User: The target is a peptidase M15A C-terminal domain-containing protein from Prevotellaceae: MKTIFDATMRLSEHFTLGEMCYSATAEAKKIPNIPLKQHITAMQNLCERCLEPVRCQLGLPIKVNSGYRCQLLNQMVGGVPTSQHLKGEAADITIPRSHRPFGHPTDEQAARLLLKYAEQYADFDQLILEHRGNSWWVHISCRIDFRKNRKQVLKM

The starting design is a 66-residue minibinder: MTKKEIKKILRGYFKIVAKNPEYLENFPQVVEFFGDEKKVREALEELKKDPEVRAVAEEAEALLNQ

Predicted complex (target, then binder):
Amino acid sequence: MKTIFDATMRLSEHFTLGEMCYSATAEAKKIPNIPLKQHITAMQNLCERCLEPVRCQLGLPIKVNSGYRCQLLNQMVGGVPTSQHLKGEAADITIPRSHRPFGHPTDEQAARLLLKYAEQYADFDQLILEHRGNSWWVHISCRIDFRKNRKQVLKM
Amino acid sequence: MTKKEIKKILRGYFKIVAKNPEYLENFPQVVEFFGDEKKVREALEELKKDPEVRAVAEEAEALLNQ
Repeated sequence: MKTIFDATMRLSEHFTLGEMCYSATAEAKKIPNIPLKQHITAMQNLCERCLEPVRCQLGLPIKVNSGYRCQLLNQMVGGVPTSQHLKGEAADITIPRSHRPFGHPTDEQAARLLLKYAEQYADFDQLILEHRGNSWWVHISCRIDFRKNRKQVLKM
Repeated sequence: MTKKEIKKILRGYFKIVAKNPEYLENFPQVVEFFGDEKKVREALEELKKDPEVRAVAEEAEALLNQ
């Protein structure tokens, strides 16, 4: 029996399955980045406990640069074997450049603003300020058993 | 996508399935992603000859035949 991947499926009010599974690397390398049911459940949990509260309080859209990663994709992007992206529990997020407030135009400034709101309003496991060169983003995760969330904040 | 490219990706995917059999559940969606079931089936015939992934390739083909 064939099952159709529905990218338009809503995981929460403002986030879809398609955007949580999108990867520029997977597009370029033609990697099928397709989650299992348990990964979709984990992504719904992440959206409801972290992404939606942060979006609501921030009042700005949140762009998901990387959400769920299948094992092939994770290896290709140099992700660690224990990554919460493999479980659908993590997302790398930014504020889209077109919506950044005056005073926060750079990737770093926008990521630091996003980190501040996520620390205050998300029910997270890990919250990490990450960068590579001039590209900055926030890594946020939430365990499916949210009572075990570590509430860990790191700046790398 | 060529059959050779599909075979390479499927081999990597099937090595993961060999260690985590639950991942085969979404194989029909993987086939839909490639958009060319004929080439997928041709790649499967070659992968069924590879001892490392043969058992998984046979099971994957059975799913397509349902």

Where is the site?

Expert: It centres on the target's loop residues K30, I31, P32, I34, P35 and L36, flanked by T3 to F5 and helical residues including K37, H39, Q71 and L72. All structures and binding effects here are computed, not measured. Each candidate is built on and compared with the reference, the best design so far.

User: What does F33D do in the binder's second helix?

Expert: It underperforms badly in silico. F33 rests against target K30, I31 and P32, and with aspartate the binder has no reliable placement. A small, charged group probably cannot replace the ring's nonpolar packing.

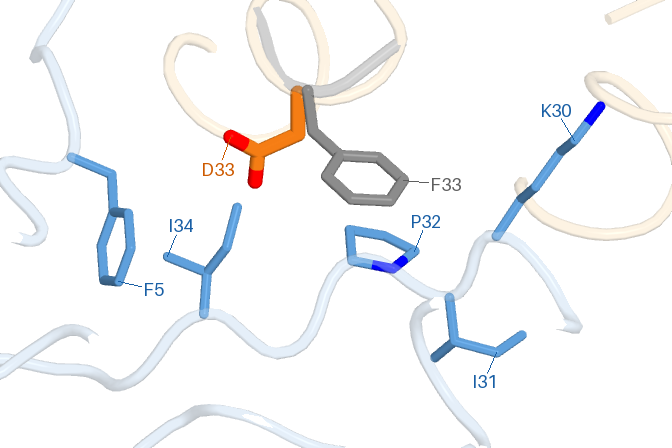
F33D overlaid on the reference pose by target K30, I31 and P32, with the old side chain gray, the new orange and target residues blue. In every panel, a dashed line is a polar contact in that particular model; the text follows the consensus of the predictions, so the two can differ.

User: And N26V, in the same helix?

Expert: This mutation is expected to enhance affinity and is carried forward. Asparagine hydrogen-bonds to the backbone of target I34 and touches I34 and L36. Valine keeps only the I34 packing, while binder Q29 gains target I4. A compact nonpolar group may suit this patch well enough to offset the lost bond.

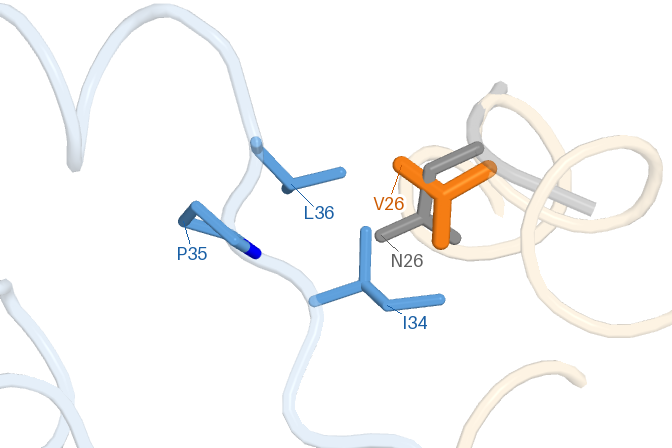
N26V beside target I34, P35 and L36.

User: What about I16V/N20Y/E22F/E32K?

Expert: The candidate underperforms by a wide margin in silico. Y20 and F22 turn glancing contacts with target Q71 and L36 into packing. However, V16 in the first helix loses target L72, K32 loses the hydrogen bond to target T3, and binder I9 leaves target P32. The losses seem to outweigh the gains.

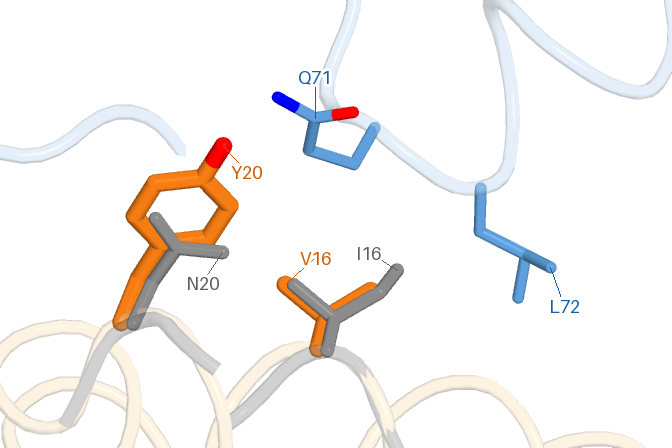
I16V/N20Y near target Q71 and L72.

User: How does I9N/E22I/V26W/E32L fare?

Expert: It is expected to reduce affinity sharply, and no dependable pose emerges. In the reference, I9 meets target P32, V26 meets I34 and E32 bonds to T3. Polarity at binder position 9 or bulk at 26 could be responsible, but neither is isolated.

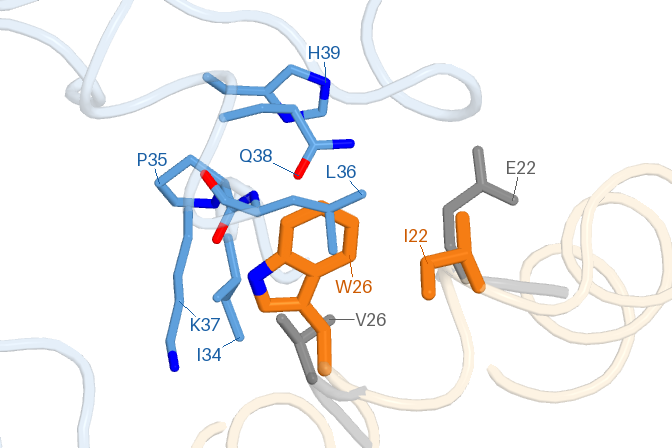
V26W/E22I overlaid on the reference pose near target I34 to H39.

User: And M1W/V26R/V30W/F33Y?

Expert: In silico it underperforms severely, with no trustworthy placement. All the replaced residues touch the target's K30 to I34 stretch, and every replacement is larger, so crowding is plausible.

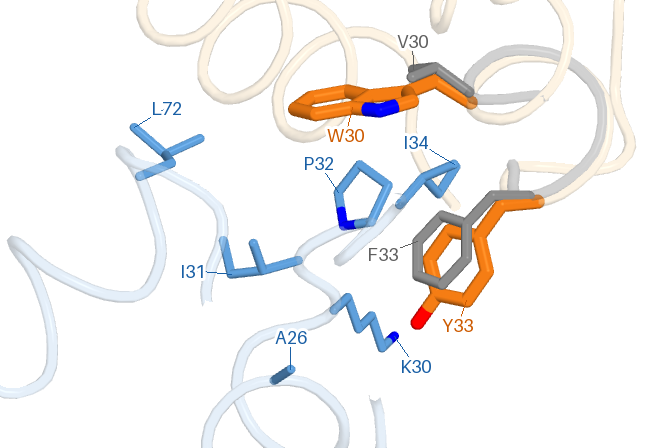
F33Y/V30W overlaid on the reference pose by target K30, I31 and P32.

User: What does V26E do alone?

Expert: It is expected to reduce affinity greatly. Valine lies against target I34, whereas glutamate leaves the pose unresolved. Burying a charge beside that hydrophobic side chain is probably costly.

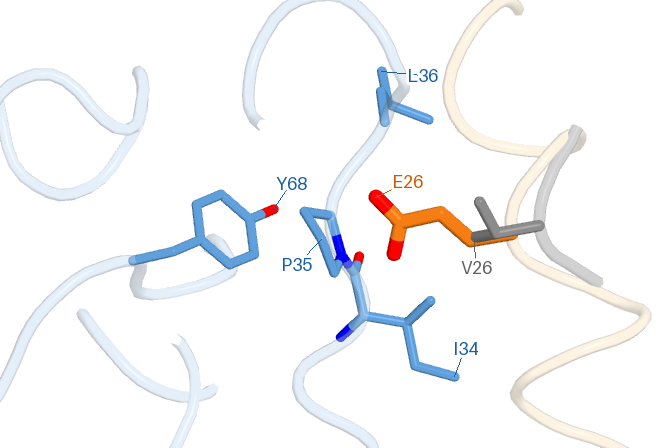
V26E overlaid on the reference pose near target I34, P35 and L36.

User: How about I9A/Y23M/Q29F/E32D?

Expert: This candidate underperforms heavily in silico and cannot be placed with confidence. In the reference, I9 touches target P32, Y23 touches L36 and H39, Q29 touches I4 and I34, and E32 bonds to T3. With so much altered together, the cause stays open.

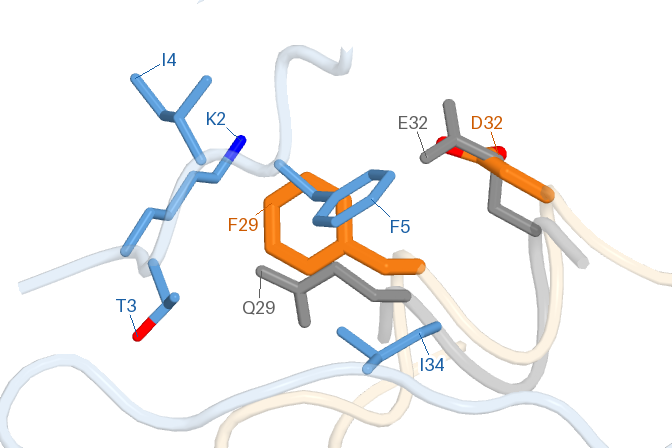
Q29F/E32D near target T3, I4, F5 and I34.

User: What happens with F33V?

Expert: It underperforms in silico. Valine keeps target P32 but loses K30 and I31, and binder F34 takes over from I9 against P32. It does less harm than aspartate, suggesting that nonpolar character helps but reach also matters.

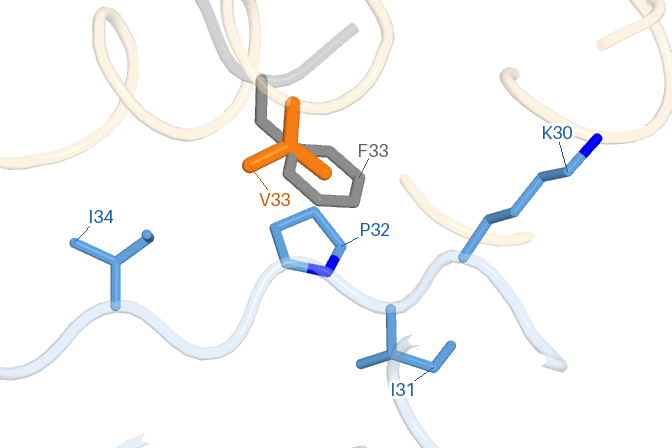
F33V beside target K30, I31, P32 and I34.

User: And G12A/Y23E/V26H/V56I?

Expert: The combination is expected to reduce affinity. A12 settles against target L72, E23 trades target L36 and H39 for Q71, and H26 bonds to the backbone of target I34 while touching P35 and L36. I56, in the fourth helix, makes no lasting contact. Binder F33 gains target I34, but I9 loses target P32 and Q29 loses target I4. These mixed changes identify no single cause.

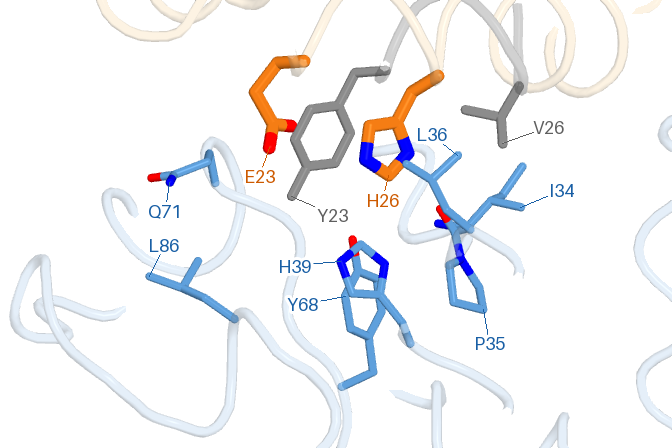
V26H/Y23E near target I34, L36, H39 and Q71.

User: What does Y23W do?

Expert: It underperforms drastically in silico. Tyrosine lies against target L36 and H39, while tryptophan yields no convincing pose. The larger ring may not fit there.

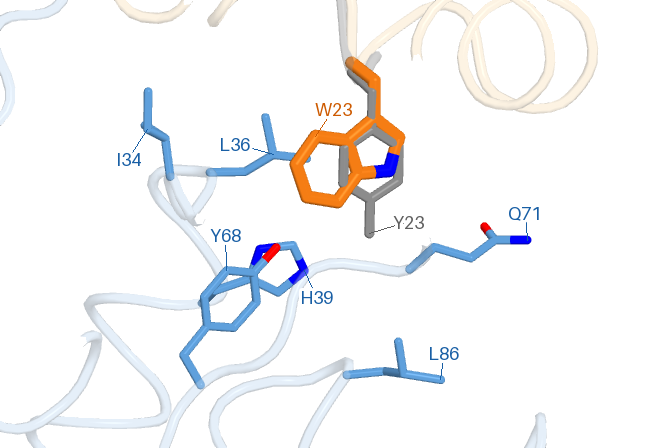
Y23W near target L36, H39, Y68 and Q71.

User: And F33N?

Expert: Asparagine is expected to reduce affinity steeply. Like valine, it keeps only target P32, where binder F34 again replaces I9. Binder Q29 also shifts from target I4 to F5. Since it fares worse than valine, polarity probably adds to the cost of losing the ring.

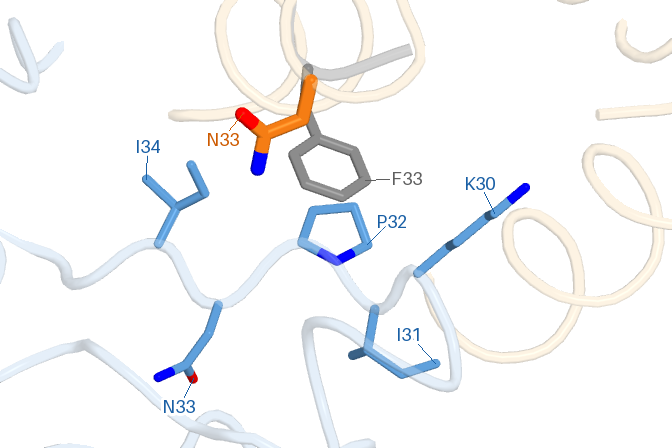
F33N beside target K30 to I34.

User: What about E32D?

Expert: Predicted affinity is essentially unchanged. Glutamate touches and hydrogen-bonds to target T3, and the shorter aspartate has no persistent contact. That bond appears dispensable, perhaps because water readily replaces it.

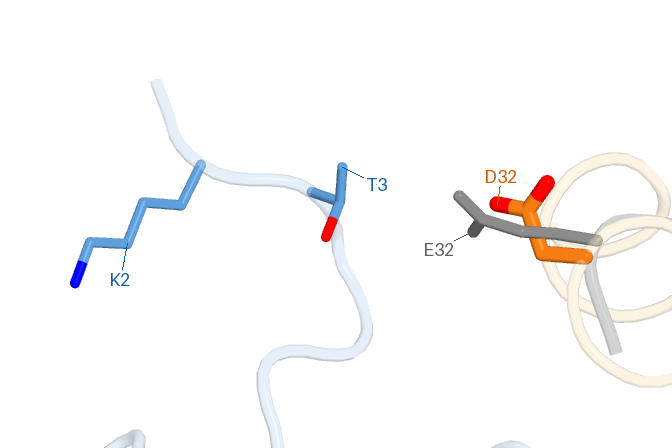
E32D near target K2 and T3.

User: How does I16L/Y23W/E32Y/F33M compare?

Expert: It underperforms greatly in silico, with no reliable pose. The original residues reach across the site, from target T3 through the central loop to Q71 and L72. Y23W is very damaging alone and may be enough, though the others could contribute.

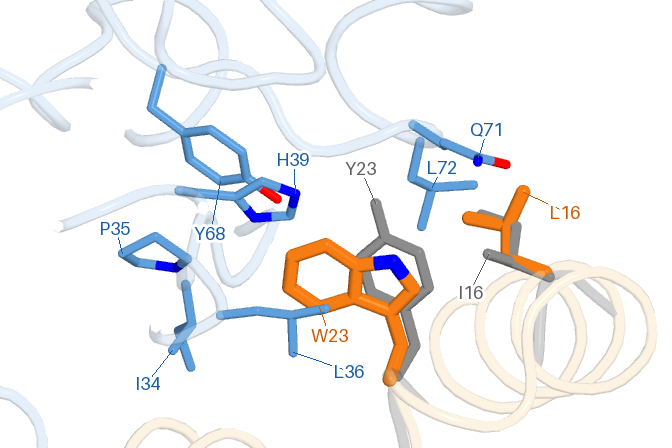
Y23W/I16L overlaid on the reference pose near target L36, H39, Q71 and L72.

User: And P28L, in the second helix?

Expert: It outperforms the reference in silico and joins N26V in the new one. Proline has no stable contact in the outgoing reference, whereas leucine reaches target M1. Binder E25 gains a hydrogen bond to the backbone of target K37, and Q29 moves from target I4 to T3. Both the added packing and a helix freed of proline's constraints could help.

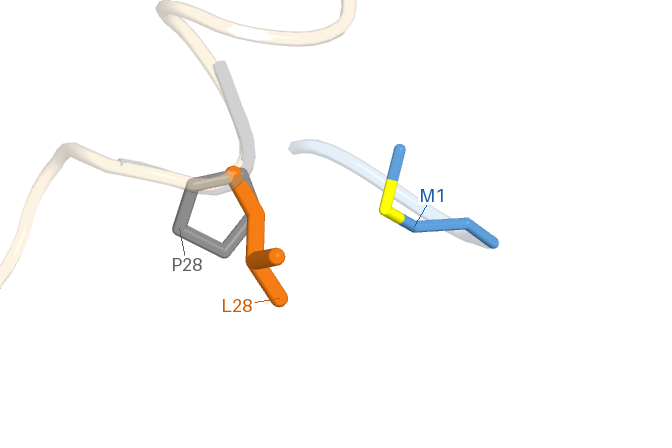
P28L beside target M1.

User: What does E25N do?

Expert: It is expected to reduce affinity. Glutamate lies against target L36 and bonds to the K37 backbone. Asparagine does neither, perhaps because it is shorter and uncharged. A new bond from binder E22 to target Q38 apparently does not compensate.

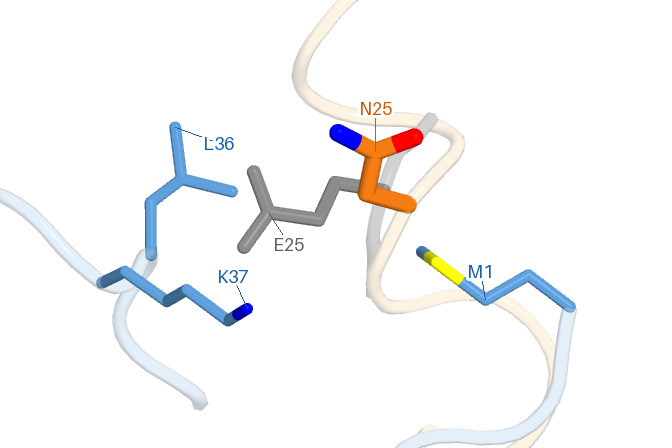
E25N near target M1, L36 and K37.

User: How about I16L/Q29L/V31L/E32S?

Expert: This candidate underperforms badly in silico, and its placement is uncertain. In the reference, I16 meets target Q71 and L72, and Q29 meets target T3 and I34, while V31 and E32 make little or no contact. That makes I16L and Q29L the likelier causes, though neither is tested alone.

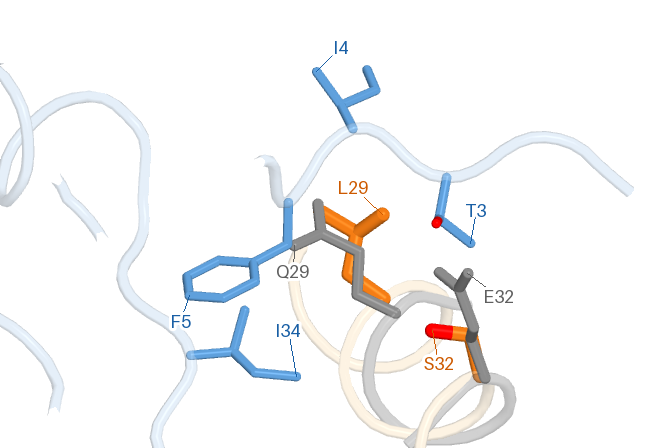
Q29L/E32S overlaid on the reference pose near target T3, I4, F5 and I34.

User: And Y23E/V30I/E32D/K38E?

Expert: It is expected to enhance affinity and becomes the reference. E23 gives up target L36 and H39 for a hydrogen bond to Q71, whose amide can donate to a carboxylate. I30 keeps target P32 with a slightly larger nonpolar group. D32 loses a faint contact with target T3, and position 38, in the binder's third helix, has no steady partner before or after. Y23E and V30I are plausible contributors, but neither is isolated, and Y23E also appears in an underperforming candidate.

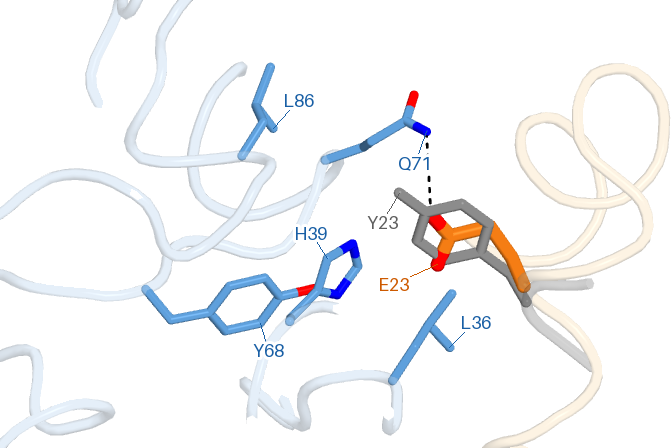
Y23E near target L36, H39 and Q71.

User: Which design is best overall?

Expert: The one carrying Y23E/N26V/P28L/V30I/E32D/K38E, which far outperforms the start in silico and has a confidently predicted interface: MTKKEIKKILRGYFKIVAKNPEELEVFLQIVDFFGDEEKVREALEELKKDPEVRAVAEEAEALLNQ

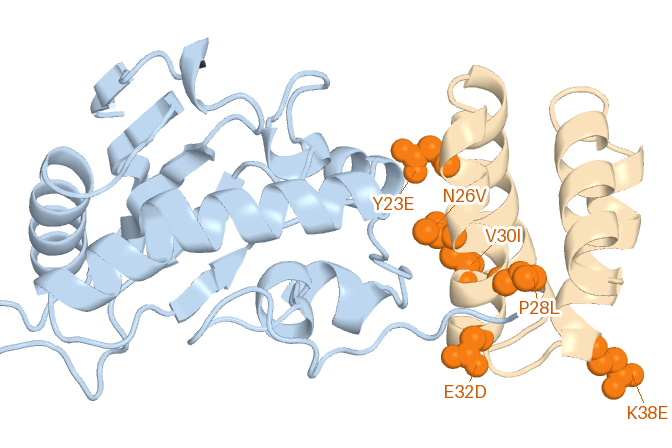
The final complex, with the target pale blue, the binder pale orange and side chains that differ from the start as orange spheres.

User: So what does this target want from a binder?

Expert: The predictions favor closely fitted nonpolar side chains along the target's central loop. Binder F33 covers target K30, I31 and P32, binder I9 and I30 also meet P32, and a compact V26 sits against target I34 and L36. At the edges, binder M1 touches target K30, and I16 spans target Q71 and L72.

Around that core they favor long polar side chains: E25 reaching the target's K37 backbone, Q29 against target T3 and I34, and, within the final combination, E23 bonding to target Q71. Leucine is preferred to proline at binder position 28, although its contact with target M1 is not among the final ones. The bond from position 32 to target T3 appears optional.

They disfavor small or polar replacements for binder F33, glutamate at 26, tryptophan at 23 and asparagine at 25. Enlarging several loop-facing residues at once also fares poorly, and new peripheral contacts seem a weak trade for lost packing on the loop.